# Mutations in a minibinder against a SnoaL-like domain-containing protein

The target is a SnoaL-like domain-containing protein.

Target sequence: MTHKEFFERYLHAGAISRNPDAVAELFAEDGVFEAPLVPEGHRLPRRLAGRAAIRDGIRQYHEGFDVPGTVNVQESKYALHTVDPDMFVAEIDTVFDLPDGQRTTMSFVQIFRLRDGRIARLRDYFGTARA

Starting binder sequence: SEEDLKRMGILSVVPTKVKDADGKDMVKVDVTFRLASGEIRTVTAYLPDVPMTDDTIEEVVFAVAIALSHV

The predicted pose of the binder on its target:
Amino acid sequence: MTHKEFFERYLHAGAISRNPDAVAELFAEDGVFEAPLVPEGHRLPRRLAGRAAIRDGIRQYHEGFDVPGTVNVQESKYALHTVDPDMFVAEIDTVFDLPDGQRTTMSFVQIFRLRDGRIARLRDYFGTARA
Amino acid sequence: SEEDLKRMGILSVVPTKVKDADGKDMVKVDVTFRLASGEIRTVTAYLPDVPMTDDTIEEVVFAVAIALSHV
Repeated sequence: MTHKEFFERYLHAGAISRNPDAVAELFAEDGVFEAPLVPEGHRLPRRLAGRAAIRDGIRQYHEGFDVPGTVNVQESKYALHTVDPDMFVAEIDTVFDLPDGQRTTMSFVQIFRLRDGRIARLRDYFGTARA
Repeated sequence: SEEDLKRMGILSVVPTKVKDADGKDMVKVDVTFRLASGEIRTVTAYLPDVPMTDDTIEEVVFAVAIALSHV
């Protein structure tokens, strides 16, 4: 499975389907999700260890998240950077056009470390936007 | 390809030619998909008036998917 194919499965399980069980299954049983830039007390914890914690934390995060406007495809970008067979990076800028005519960007970097075709560690670097 | 989009859980991708506030040609794309709960959601994207090739459709679908949640 290529890294692009793996990322597509991750997007389908999480972003498209909002299926926390499917997201957790993509992790190794002892896999870890981390969000190092999230401030303390944020509803998504900085660290979720193991499938059960990941499933529950991702479910809770998805329930509170919604898109702020329409997606500006021309200004939005993503790139996958393969480091080796067991590691890739997703670099993402998503641009929204808001109803009031303003534009906002959601930017993040996800570092996927794989083991036996599953995520051993995912580090999701994003800021908590004020918009 | 419509069959590949359905396998990914994308129910439809509907482009419509529109004009922006300055009268420039644009394409409004409505992407509809099914959540695991069974709920149906549509997210709207805009792009310049370009041909809706398979590569363009994939770009739109990824931009919308990523916009729904980065996690």

Nothing here rests on binding measurements; every structure and effect is predicted.

Mutant 1. A67→L/L68→Y is predicted to weaken affinity for the target. Both positions lie in the binder's second helix, where A67 rests against target F96, while L68 touches target A15 and makes a backbone hydrogen bond to target R18. The mutant cannot be placed reliably on the target. Crowding by the larger side chains is plausible, but this pair does not separate their effects. The starting binder remains the parent sequence.

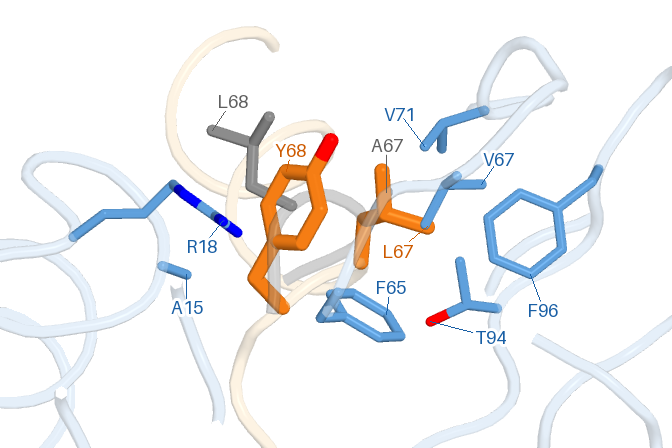
A67→L/L68→Y near target A15, R18 and F96, with old side chains in gray, new ones in orange and target residues in blue. Dashes in these pictures mark polar contacts in a single prediction; the text goes by what most predictions agree on, which may be fewer bonds.

Mutant 2. For Y46→I, the predicted effect on binding is strongly favorable. This residue in the binder's third strand lies against target T70 and pairs its backbone with target V71 and V73. Isoleucine keeps all of this and adds target N72. Elsewhere, binder F62 gains target L11, while salt bridges to target D66 and K4 disappear, as does binder E58's approach to the like-charged target E8. Side chains branched at the beta carbon favor strands, so isoleucine may steady the pairing. This mutant becomes the parent sequence.

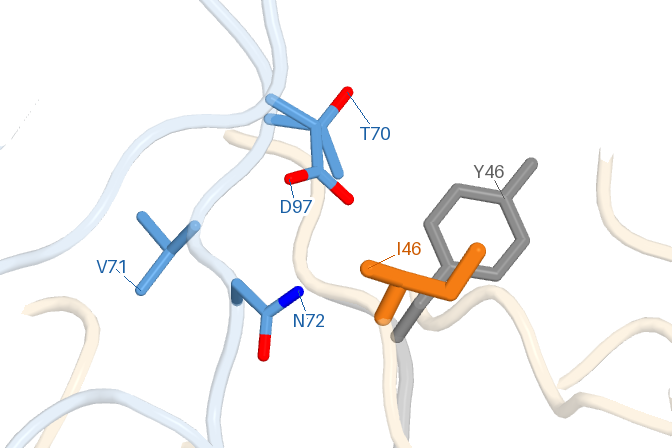
Y46→I beside target T70, V71, N72 and D97.

Mutant 3. Against the target, L47→I makes for an essentially unchanged binder in the prediction. Leucine and isoleucine both meet target V73 from the third strand. They are equal in size and similarly hydrophobic, so this contact seems indifferent to where the side chain branches. The parent sequence keeps L47.

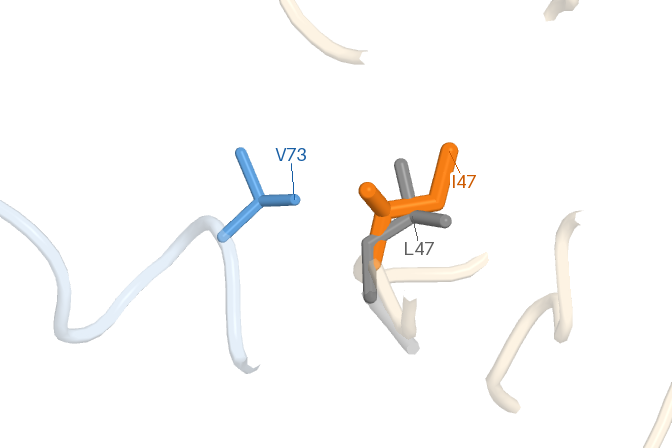
L47→I next to target V73.

Mutant 4. With I66→W, predicted binding deteriorates relative to the parent sequence. From the second helix, I66 reaches a hydrophobic cluster formed by target F7, L11, Y78 and I92. Tryptophan holds on to Y78 and I92 but loses F7 and L11. Its broad, rigid ring probably fits this surface less well than a compact branched chain, so a bigger hydrophobic residue need not pack better. I66 stays.

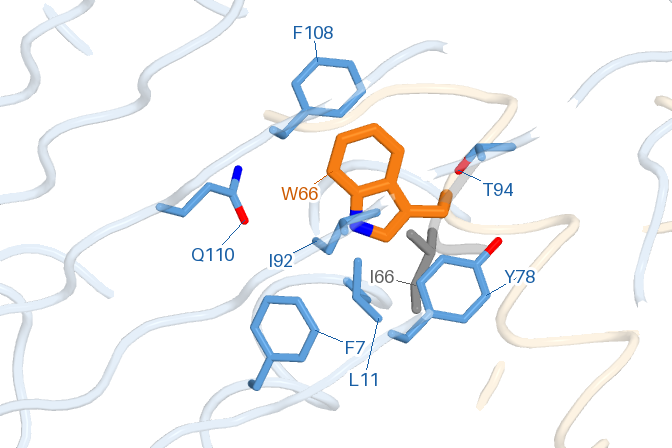
I66→W among target F7, L11, Y78 and I92.

Mutant 5. A63→G is expected to weaken affinity sharply. A63, in the second helix, only grazes target V71 and V73, and glycine makes no lasting contact. So small a loss hardly explains so large an effect. A likelier cause is that alanine supports a helix, whereas flexible glycine may loosen the one that carries much of this interface. The mutation is dropped.

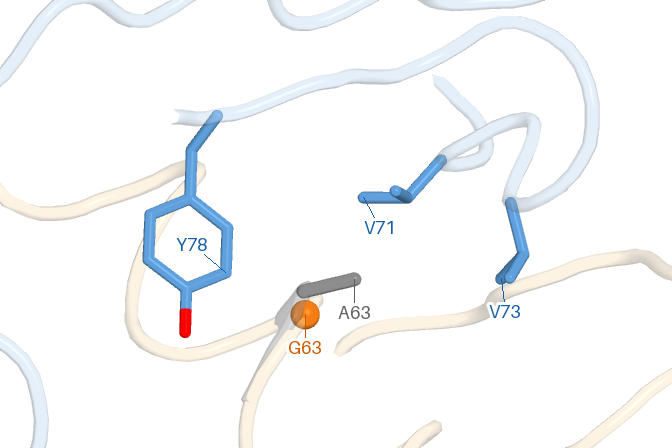
A63→G with target V71, V73 and Y78.

Mutant 6. The computed effect of R41→K/E59→R on binding is roughly neutral. In the third strand, R41 sits near another positive charge, target R18, whereas lysine leans on target F65. In the second helix, position 59 touches target V73 with either charge, suggesting that the nonpolar stem of the side chain makes the contact. Binder F33 and L68 gain target F65, but binder H70 loses target Y61 and F65, and L68 loses target V67. These shifts may cancel, and neither mutation is kept.

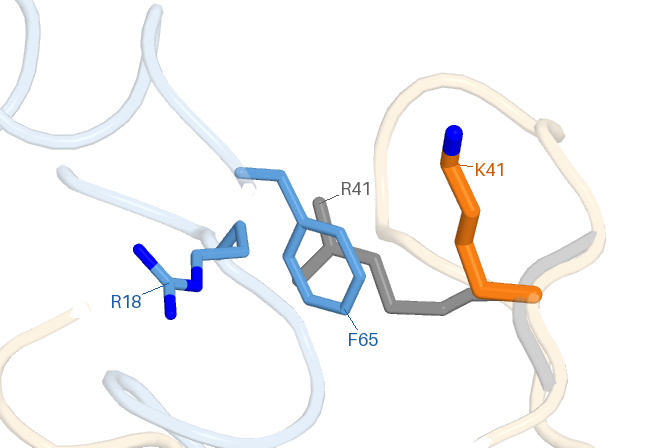
R41→K near target R18 and F65.

Mutant 7. A36→Y makes for a binder of about the same predicted strength. This loop residue touches target N19 and forms a backbone-to-backbone hydrogen bond with target S17. Tyrosine preserves both and adds some packing against S17. The useful interaction here seems to belong to the backbone, which either residue supplies. The parent sequence keeps A36.

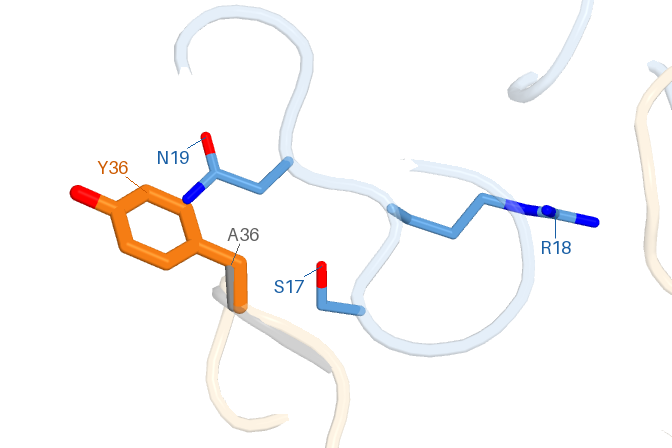
A36→Y alongside target S17, R18 and N19.

Mutant 8. With A45→W, modelled binding falls far below that of the parent sequence. A45 sits against target V71, between binder T44 and I46, whose backbones hydrogen-bond the third strand to the target. No dependable bound arrangement emerges for the mutant. Strand pairing requires a close approach, which the bulky indole ring probably prevents. The mutation is discarded.

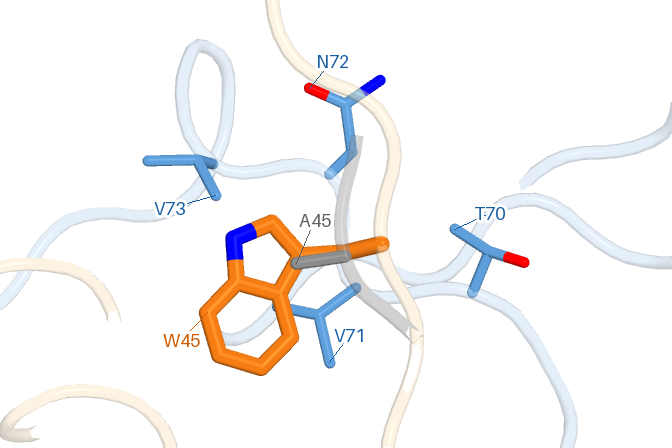
A45→W laid onto the parent sequence's pose, with target T70, V71, N72 and V73.

Mutant 9. I66→E greatly weakens predicted affinity. Isoleucine fits against target F7, L11, Y78 and I92, but with glutamate the binder's position becomes uncertain. Burying a carboxylate among those residues would strip away its water with no positive charge to compensate. Taken with the tryptophan mutant, this suggests that the helix position needs both nonpolar character and a suitable shape. I66 is retained.

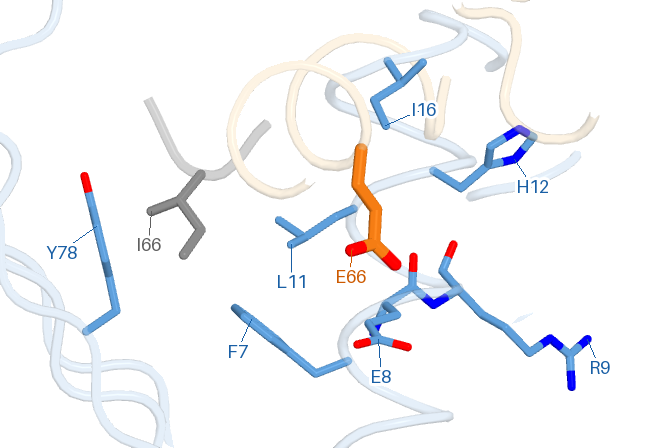
I66→E superimposed on the parent sequence's pose, near target F7, E8, L11 and Y78.

Mutant 10. For A45→I, the predicted effect on binding is strongly unfavorable. As with tryptophan, replacing the methyl group that meets target V71 leaves no trustworthy model of the complex. Isoleucine suits strands, so size is the likelier problem: there appears to be little room beyond alanine here, although the same residue helps at neighboring position 46. A45 stays.

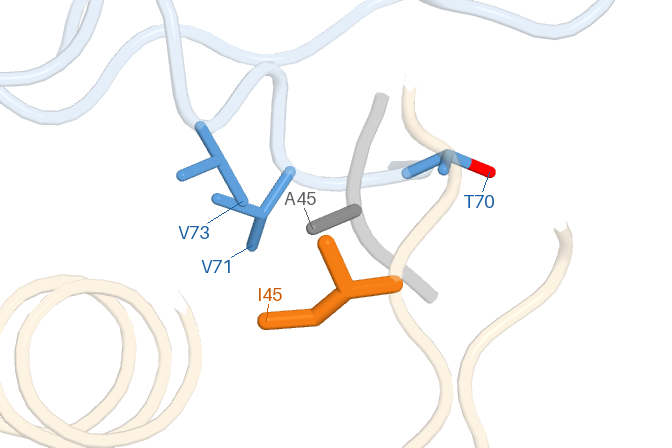
A45→I beside target T70, V71 and V73.

Mutant 11. On its own, A67→L makes for a much worse binder in the prediction. From the second helix, alanine touches target V71 and F96. Leucine keeps V71, trades F96 for target S76 and T94, and makes a backbone hydrogen bond to T94; binder S69 also gains a hydrogen bond to target Q110. However, binder A45 loses target V71, and binder L68 loses its bond to target R18. The extra bulk seems to displace its neighbors, which would also fit mutant 1. A67 is kept.

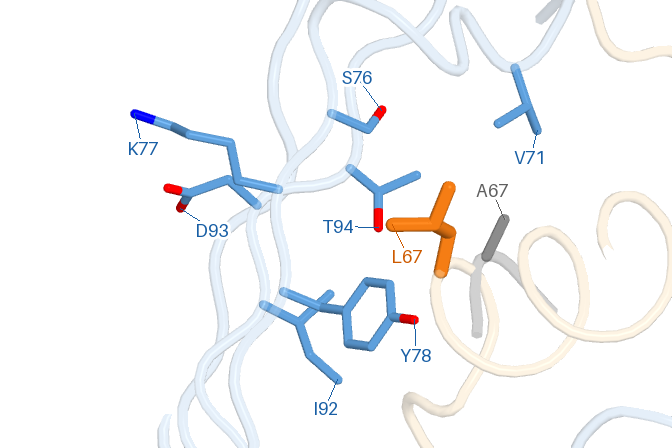
A67→L among target V71, S76, Y78 and T94.

Mutant 12. With S69→Q, predicted binding improves over the parent sequence. Serine, at the end of the second helix, only brushes target Y10, L11, A15 and H62. Glutamine lies against target L11 and F108 and hydrogen-bonds to target Q110, so its length probably fills space while bringing an amide to a polar partner. Elsewhere, binder M8 gains target E8, binder F33 and R41 gain target F65, and R41 moves clear of target R18. Binder L68 and H70 lose target V67 and F65, respectively. This mutant, carrying Y46→I/S69→Q, becomes the parent sequence.

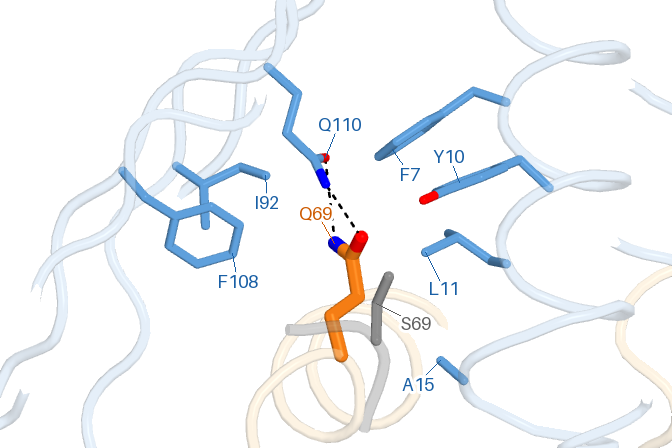
S69→Q with target Y10, L11, A15, F108 and Q110.

Mutant 13. L47→M/L68→W is predicted to weaken affinity severely. Methionine keeps the third strand's contact with target V73. In the second helix, tryptophan retains target A15 and F65 and the backbone bond to target R18, and adds packing against target R18 and V67. Other contacts form with target N72 and P68, but binder M8 loses target E8, and binder F33 and R41 lose target F65. The large ring may disturb the packing around F65, though neither mutation can be blamed alone. Both are dropped.

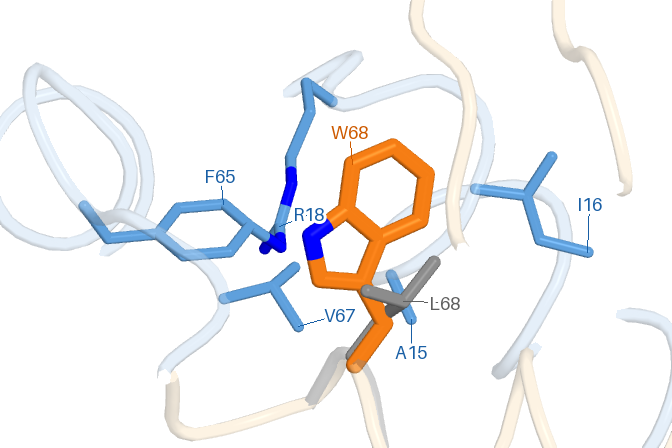
L68→W near target A15, R18, F65 and V67.

Mutant 14. The computed effect of H70→L on binding is unfavorable. H70, in the binder's terminal loop, hydrogen-bonds to target Y61 and D124 and nestles among target Y61, M106, F108 and F126. Leucine makes only glancing contact with target Y61, F65, F108 and R130. It lacks both the flat ring and the polar nitrogens that appear to suit this partly aromatic, partly polar site. H70 stays.

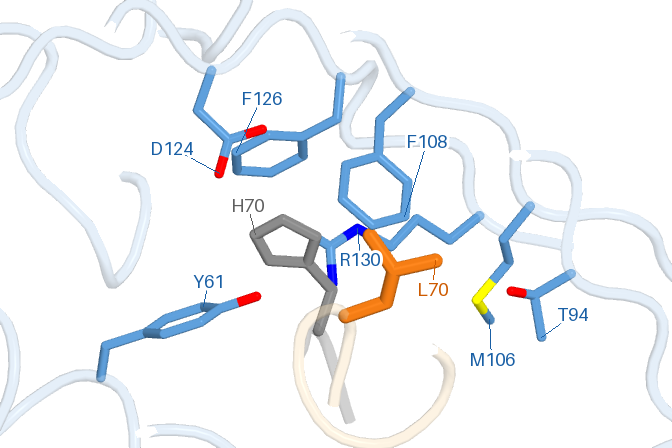
H70→L among target Y61, M106, F108, D124 and F126.

Mutant 15. Against the target, H70→R makes for a far weaker predicted binder. Arginine could in principle pair with target D124, yet it merely skims that residue and target Y61, F65 and F126, and histidine's hydrogen bonds are gone. As with leucine, the contacts of binder M8, F33 and R41 with target E8 or F65 also lapse. The site probably depends on histidine's geometry, which a complementary charge cannot replace. The parent sequence is unchanged.

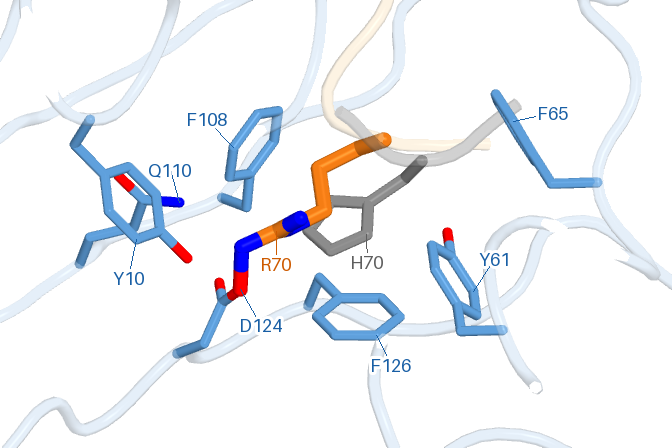
H70→R with target Y61, F65, D124 and F126.

Mutant 16. With D4→F/F62→L, modelled binding improves over the parent sequence. D4, in the binder's first helix, places a negative charge near target E8; phenylalanine removes that charge while making little contact itself. In the second helix, F62 touches target K4, E8 and Y78, and leucine keeps only Y78. Relief of repulsion, an easier fit for the smaller residue, or both could account for the gain, since neither mutation is tested alone. Both are carried forward.

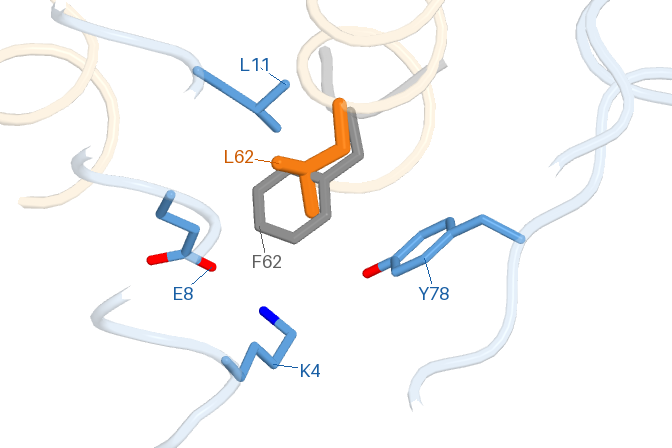
F62→L beside target K4, E8, L11 and Y78.

The best design overall is mutant 16, which carries D4→F/Y46→I/F62→L/S69→Q. It is predicted to bind far better than the starting binder, and its interface is modelled with confidence.

Final binder sequence: SEEFLKRMGILSVVPTKVKDADGKDMVKVDVTFRLASGEIRTVTAILPDVPMTDDTIEEVVLAVAIALQHV

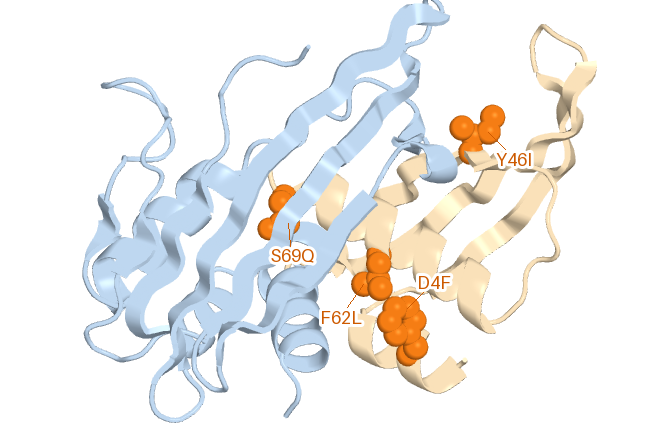
The whole final complex, with the target in pale blue, the binder in pale orange and the side chains that differ from the start as orange spheres.

The predictions favor a binder that holds this target with a paired strand, a closely fitted helix and a terminal histidine. In the strand, binder T44 and I46 supply backbone hydrogen bonds to the target's V71 to V73 stretch. Isoleucine is preferred to tyrosine at binder position 46, position 45 calls for a small alanine, and position 47 accepts leucine or isoleucine.

In the binder's second helix, the predictions favor alanine at 63 and 67, a compact hydrophobic isoleucine at 66 for target F7, L11, Y78 and I92, and a glutamine at 69 long enough to reach target Q110. Histidine at binder position 70 bridges target Y61 and D124. Binder L62 is favored in combination with F4, while leucine remains the safest choice at 68, where aromatic residues appear only in poorer double mutants.

The substitutions tried at binder positions 36, 41 and 59 make little predicted difference. What the predictions argue against is added bulk at 45 or 67, glycine at 63, a negative charge or large ring at 66, and replacing the histidine at 70 with a simply hydrophobic or long, charged side chain.